The binder covers a long helical face of large ribosomal subunit protein bL20 from Desulfovibrio desulfuricans, where nonpolar and aromatic side chains give way to a stretch rich in arginine and lysine.

Target sequence: MRVKRGLSGHRRHKKYLTAAKGFRGGRSRLYRTAREAVERSLQYAYVGRKLRKRDFRTLWILRINAGARLSGLSYSRFMHGLKLAGIELNRKVLADLAVYKKDDFAKIVDMAKAALGK

Starting minibinder, 93 residues: SDEEEKLMEFLEAMKQSGDELIRQMGIQKQKLIEEPESDPESFKKFVKLLIDSGVSDRAIELLINLREYDIAVADDDEEKADEKADRIEELLQ

A model of the two together, with the target as the first chain:
């Protein structure tokens, strides 16, 4: 078998350009490169997602706290009151209510206040 | 980082591929991985695309767990998020 004179680096760059133009001659190498790119990107995506979990919680707490303070409660007092009232709504739901359904949120704050007054 | 930037450039180039399979891998990977609330049917199609393209079972499982982690985090489901994070970290070792 004749070994072609070729530059591995140039063939790698050519492979990407050929893939962009729909050439199928190097399909196994093309798919291996694409598979490796997808797998590598998943690793980077996970690192960012761990930080995103913390950011979601921070945002939810900020939203809940802002809503509760309109009614004179801190976040900590509000969450304690909800626990005493037996209300089991997670932070995402509470934050959504505080922003998008303020009347419903106000009713929940009143329930927490009543429980704290006991 | 420089390596991450080169990777993103390659993934962007995949979106312009004349090969439908490669093009869809680039388009759908970015959309579904970066937008976890994306349509479940589109995600199923993407997983099938990757399977048909010969993507490893490990990478397929990693992708699925990443999506489930994102949904759990967005829903404030700590138990499920921790479960998926543990599986993801195992798959990345």
């Amino acid at each position: 078998m004749r070994v072609k004179r070729g530059l591995s680096g140039h063939r790698r760059h050519k492979k990407y350009l050929t893939a962009a133009k729909g050439f199928r001659g190097g399909r196994s190498r093309l798919y291996r490169t694409a598979r490796e790119a997808v797998e590598r990107s998943l690793q980077y995506a996970y690192v960012g997602r761990k930080l995103r979990k913390r950011d979601f919680r921070t945002l939810w707490i900020l939203r809940i706290n802002a809503g509760a303070r309109l009614s004179g409660l801190s976040y900590s007092r509000f969450m304690h009151g909800l626990k005493l009232a037996g209300i089991e709504l997670n932070r995402k739901v509470l934050a959504d209510l505080a922003v998008y359904k303020k009347d419903d949120f106000a009713k929940i704050v009143d329930m927490a206040k009543a429980a704290l007054g006991k | 980082s420089d390596e991450e930037e080169k990777l993103m450039e390659f993934l962007e180039a995949m979106k312009q591929s004349g090969d439908e399979l490669i093009r869809q891998m680039g388009i759908q990977k970015q959309k579904l991985i970066e937008e976890p609330e994306s349509d479940p049917e589109s995600f199923k199609k993407f997983v099938k695309l990757l399977i048909d393209s010969g993507v490893s079972d490990r990478a397929i499982e990693l992708l699925i767990n990443l999506r489930e982690y994102d949904i759990a985090v967005a829903d404030d489901d700590e138990e499920k998020a921790d479960e998926k994070a543990d599986r993801i970290e195992e798959l990345l070792q």

All structures and binding outcomes here come from computational prediction, and none has been measured. Each variant mutates the binder in the working design, the best so far, and is compared with it.

## Variant 1: D76G

Loop residue Asp76 contacts target Trp60, Asn90 and Arg91, forming a salt bridge with the last. Glycine is predicted to be neutral and is not kept. It makes only a backbone hydrogen bond to Asn90, suggesting that the aspartate side chain is dispensable.

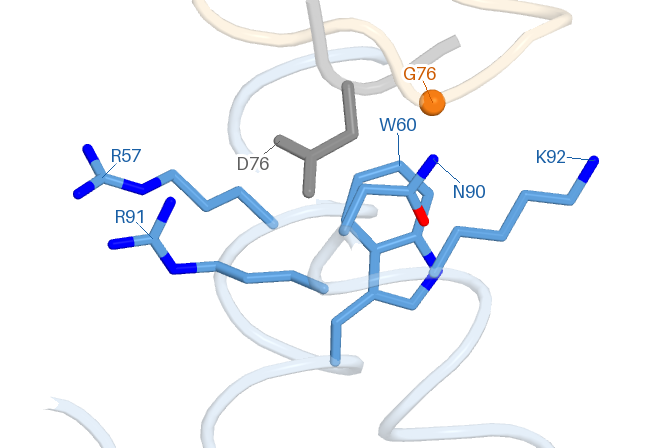
D76G, with the old side chain gray, the new residue orange, and target Arg57, Trp60, Asn90, Arg91 and Lys92 blue. These views use one predicted model apiece and draw its polar contacts as dashes; the text follows the consensus of the predictions, so the two can differ.

## Variant 2: L21T

Leu21, in helix 2, rests against target Tyr31. Threonine is predicted to weaken binding. The binder cannot be placed reliably; perhaps a short side chain that branches beside the backbone reaches the ring poorly.

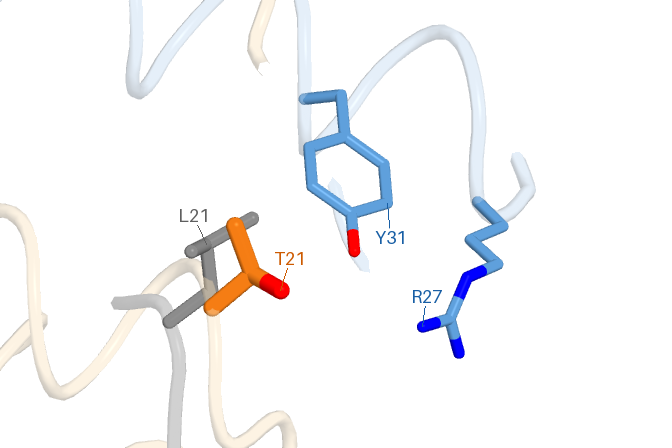
L21T with target Arg27 and Tyr31.

## Variant 3: V73D

Val73, in helix 4, lies against target Lys53 and Phe56. Aspartate is predicted to be highly damaging. No dependable binding mode emerges. Despite the basic surroundings, this position probably needs a nonpolar group beside the phenyl ring.

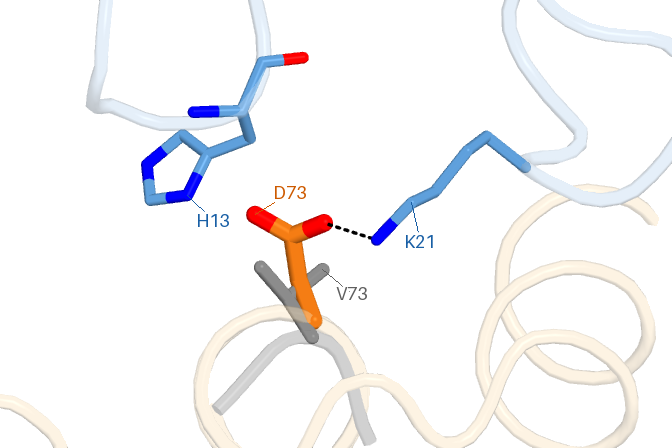
V73D, with the old binder overlaid on the new pose and target His13 and Lys21 drawn.

## Variant 4: A85F

Ala85, in helix 5, only grazes target Tyr46. The phenylalanine variant is a poorer predicted binder. Its placement is uncertain, possibly because another ring has too little room here.

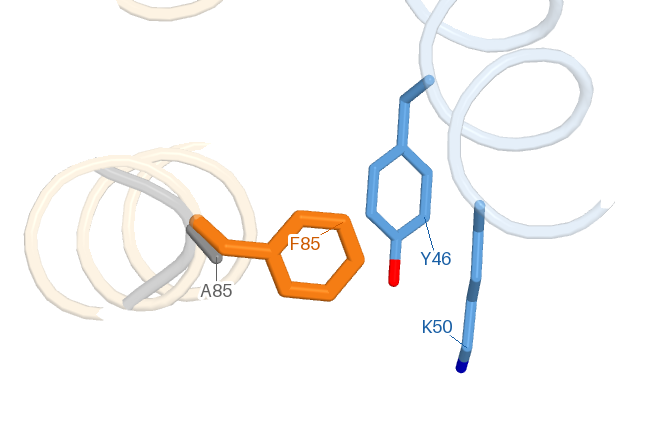
A85F, with the old binder overlaid on the new pose and target Tyr46 and Lys50 drawn.

## Variant 5: D82L

Asp82, in helix 5, forms a salt bridge with target Lys53. Leucine is expected to hurt severely. The complex becomes ill defined, consistent with an important charge pair that a hydrocarbon cannot replace.

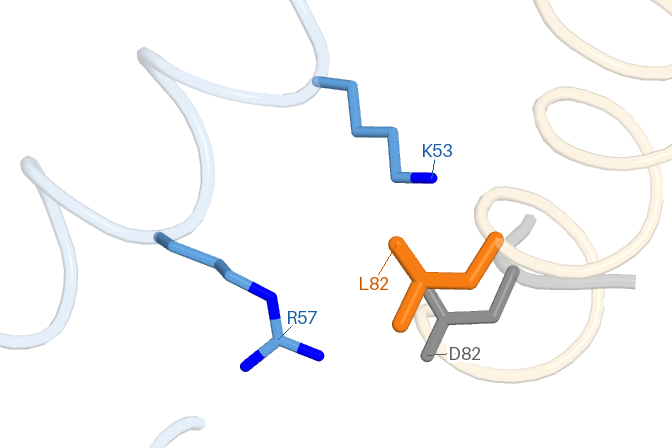
D82L, with the old binder overlaid on the new pose and target Lys53 and Arg57 drawn.

## Variant 6: A13V

Ala13, in helix 1, has marginal contact with target Ala20. Valine is predicted to be tolerated, without benefit, and is not adopted. It finds no lasting partner on the target, so its extra bulk probably goes unused.

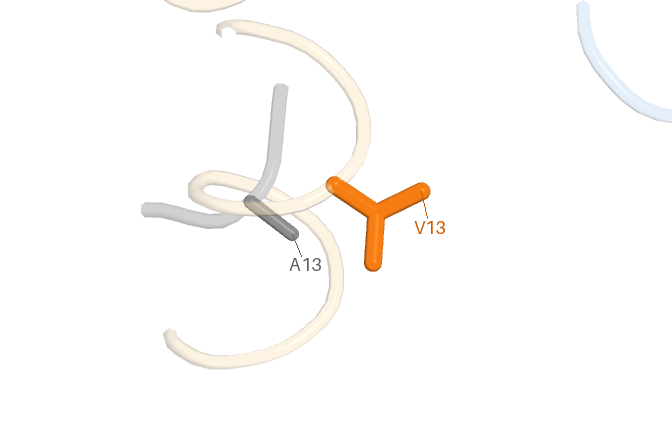
A13V, with no target residue near enough to draw.

## Variant 7: S53Y

Ser53, in helix 3, makes a backbone hydrogen bond to target Arg35. Tyrosine leaves predicted binding about unchanged, and serine stays. The new ring meets target Tyr31, while binder Asp19 loses its hydrogen bond to that residue; gains and losses may cancel.

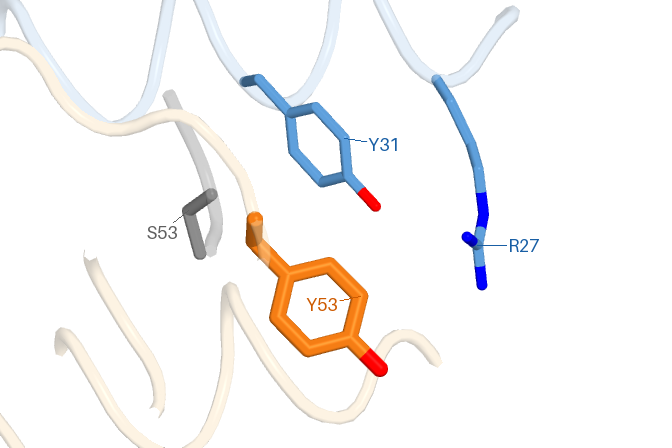
S53Y with target Arg27 and Tyr31.

## Variant 8: L21N

Asparagine replaces Leu21, which leans on target Tyr31. The mutation is predicted to be neutral and is not carried forward. Asn21 keeps the contact and hydrogen bonds to Tyr31, while binder Asp19 ceases to do so. Given the threonine result, a leucine-like shape may matter more here than hydrophobicity.

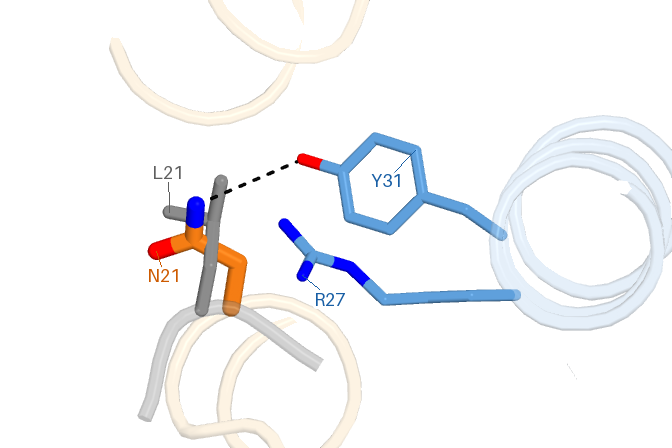
L21N with target Arg27 and Tyr31.

## Variant 9: I33S

Ile33, in helix 2, touches target Leu42 and makes a backbone hydrogen bond to target Arg49. Serine is predicted to weaken binding greatly. No trustworthy arrangement results, and a likely cause is the loss of a well-fitting nonpolar side chain near the middle of the interface.

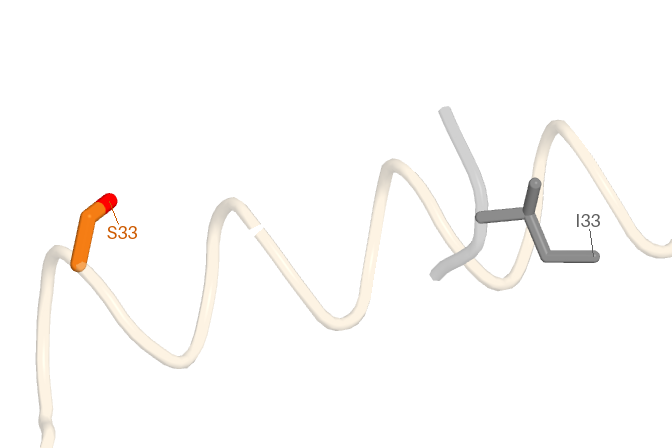
I33S, with the old binder overlaid on the new pose and no target residue near enough to draw.

## Variant 10: A74W

Ala74, in helix 4, brushes target Trp60 and Lys92. Tryptophan is predicted to be deleterious. The docking is too uncertain to show why, although the large indole may crowd this end of the interface.

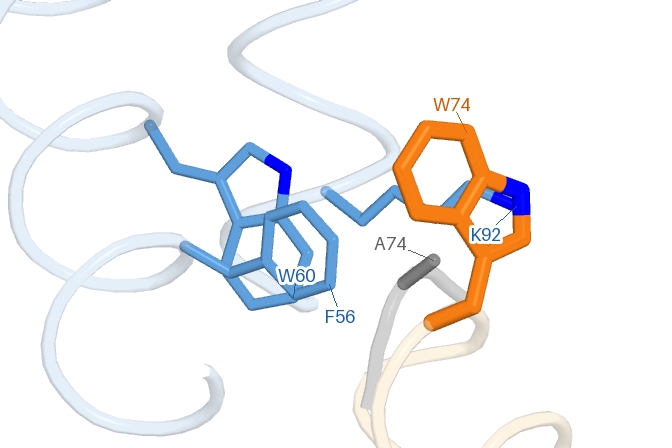
A74W with target Phe56, Trp60 and Lys92.

## Variant 11: K29M

Lys29, in helix 2, sits against target Ser41. Methionine is predicted to strengthen binding, and this variant becomes the working design. Met29 retains Ser41 and also reaches target Val38 and Leu42, while binder Leu62 and Leu66 draw away from Leu42. A flexible, uncharged chain probably suits this hydrophobic patch better than one ending in a positive charge.

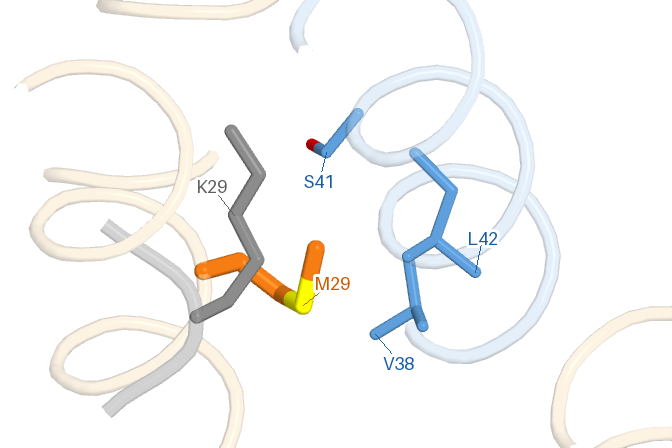
K29M, with the old binder overlaid on the new pose and target Val38, Ser41 and Leu42 drawn.

## Variant 12: D76G

With Met29 in place, Asp76 still engages target Trp60, Asn90 and Arg91, and is again changed to glycine. This time the mutation is predicted to be beneficial and joins the working design. Gly76 again makes only a backbone hydrogen bond to Asn90, and binder Tyr69 and Ala81 gain contact with target Lys53. A more flexible loop may let the flanking helices settle, but the contacts do not clearly explain why the benefit appears only after K29M.

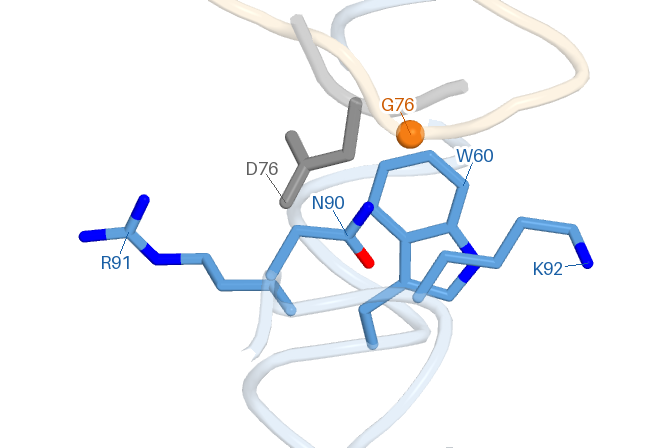
D76G with target Trp60, Asn90, Arg91 and Lys92.

## Variant 13: I33L

In the working design, Ile33 now lies against target Ser41 and Ala45. Its isomer leucine gives a much poorer predicted binder. Leu33 contacts target Ala45 and Arg49, with a backbone hydrogen bond to the latter. Binder helix 1 also changes partners, bringing its Lys6 near the like-charged target Lys15. Together with I33S, this suggests that isoleucine's particular shape helps seat the binder.

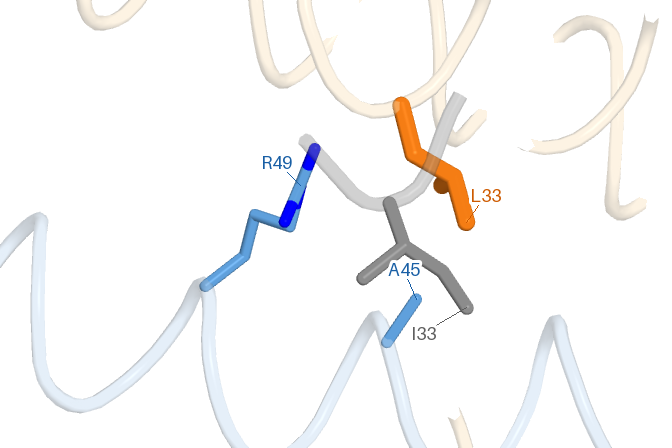
I33L, with the old binder overlaid on the new pose and target Ala45 and Arg49 drawn.

## Variant 14: L62I

Leu62, in helix 4, now only skims target Leu42. Isoleucine is predicted to be advantageous and is carried forward. It restores the contact with Leu42, and elsewhere binder Met25 meets target Arg35 and binder Glu78 meets target Trp60. Branching nearer the backbone may fill the space beside Leu42 more closely.

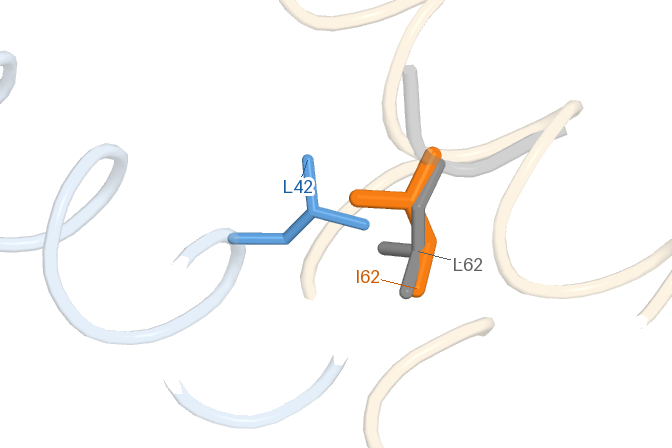
L62I with target Leu42.

## Variant 15: V73W

Tryptophan replaces Val73, which still abuts target Lys53 and Phe56. The change is expected to hurt. Trp73 keeps Lys53 and reaches target Arg57 and Trp60, but leaves Phe56, while binder Met25 loses target Ala34 and Arg35. With aspartate also disfavored, the site appears to prefer a side chain both compact and nonpolar.

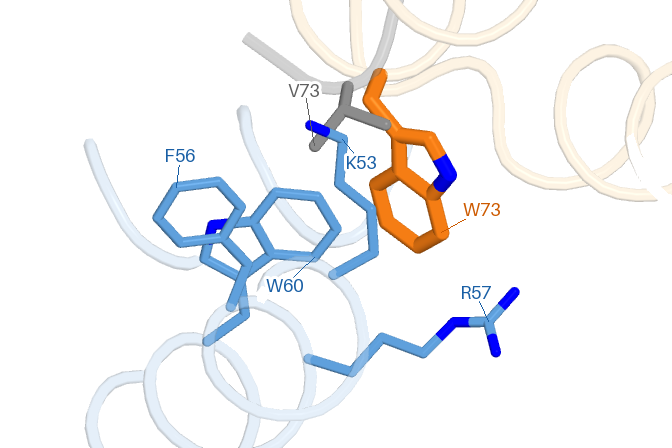
V73W with target Lys53, Phe56, Arg57 and Trp60.

## Variant 16: R58K

Arg58, in helix 4, has no persistent contact with the target. Lysine is predicted to be neutral and is not retained. It likewise stays unengaged and preserves the charge, which probably accounts for the lack of effect.

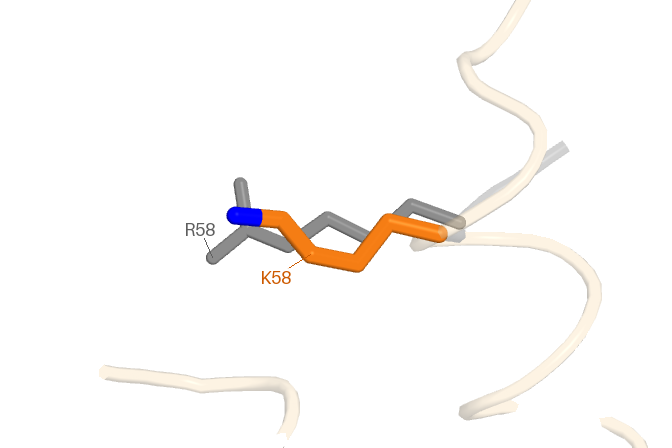
R58K, with no target residue near enough to draw.

## Variant 17: P36E

Pro36, in the loop after helix 2, rests on target Arg49. Glutamate is predicted to be strongly deleterious. It forms no stable contact with the target, despite its complementary charge, and binder Phe10 and Met25 lose contacts too. Proline's rigid ring may both shape the loop and provide a surface for Arg49.

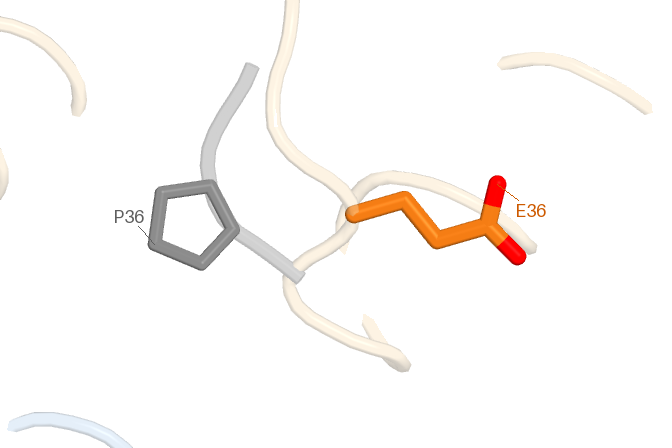
P36E, with the old binder overlaid on the new pose and no target residue near enough to draw.

## The resulting design

The best design is K29M/L62I/D76G, a far better predicted binder than the start, with a confidently modelled interface.

Final sequence: SDEEEKLMEFLEAMKQSGDELIRQMGIQMQKLIEEPESDPESFKKFVKLLIDSGVSDRAIEILINLREYDIAVADGDEEKADEKADRIEELLQ

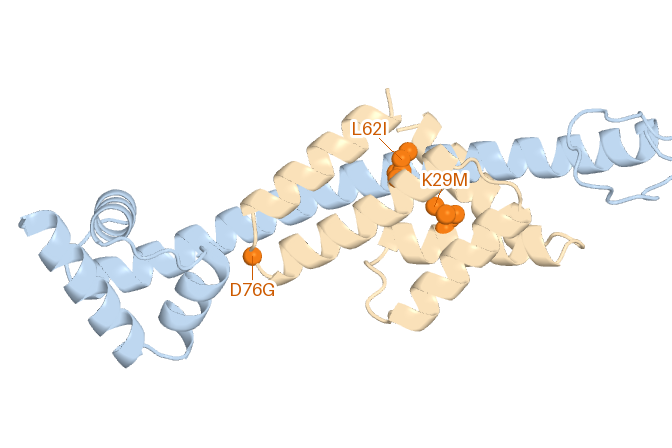
The whole final complex, with the target pale blue, the binder pale orange, and side chains that differ from the start as orange spheres.

## What the target wants

The predictions favor a closely fitted nonpolar center: binder Met29 over target Val38, Ser41 and Leu42, binder Ile62 against Leu42, and binder Ile33 beside target Ala45. Shape appears to count, since isoleucine is preferred to leucine at both 33 and 62.

Along the basic stretch, they favor binder Pro36 against target Arg49, a compact valine at binder position 73 against target Phe56, and an acid at binder position 82 for target Lys53. Glycine at binder position 76 is expected to help once Met29 is present. At the other end, target Tyr31 accepts leucine or asparagine at binder position 21, while threonine is disfavored.

The predictions argue against large aromatics at binder positions 73, 74 and 85, and against trading the nonpolar contacts at 36 and 73 for acids, however positive the neighboring target surface is.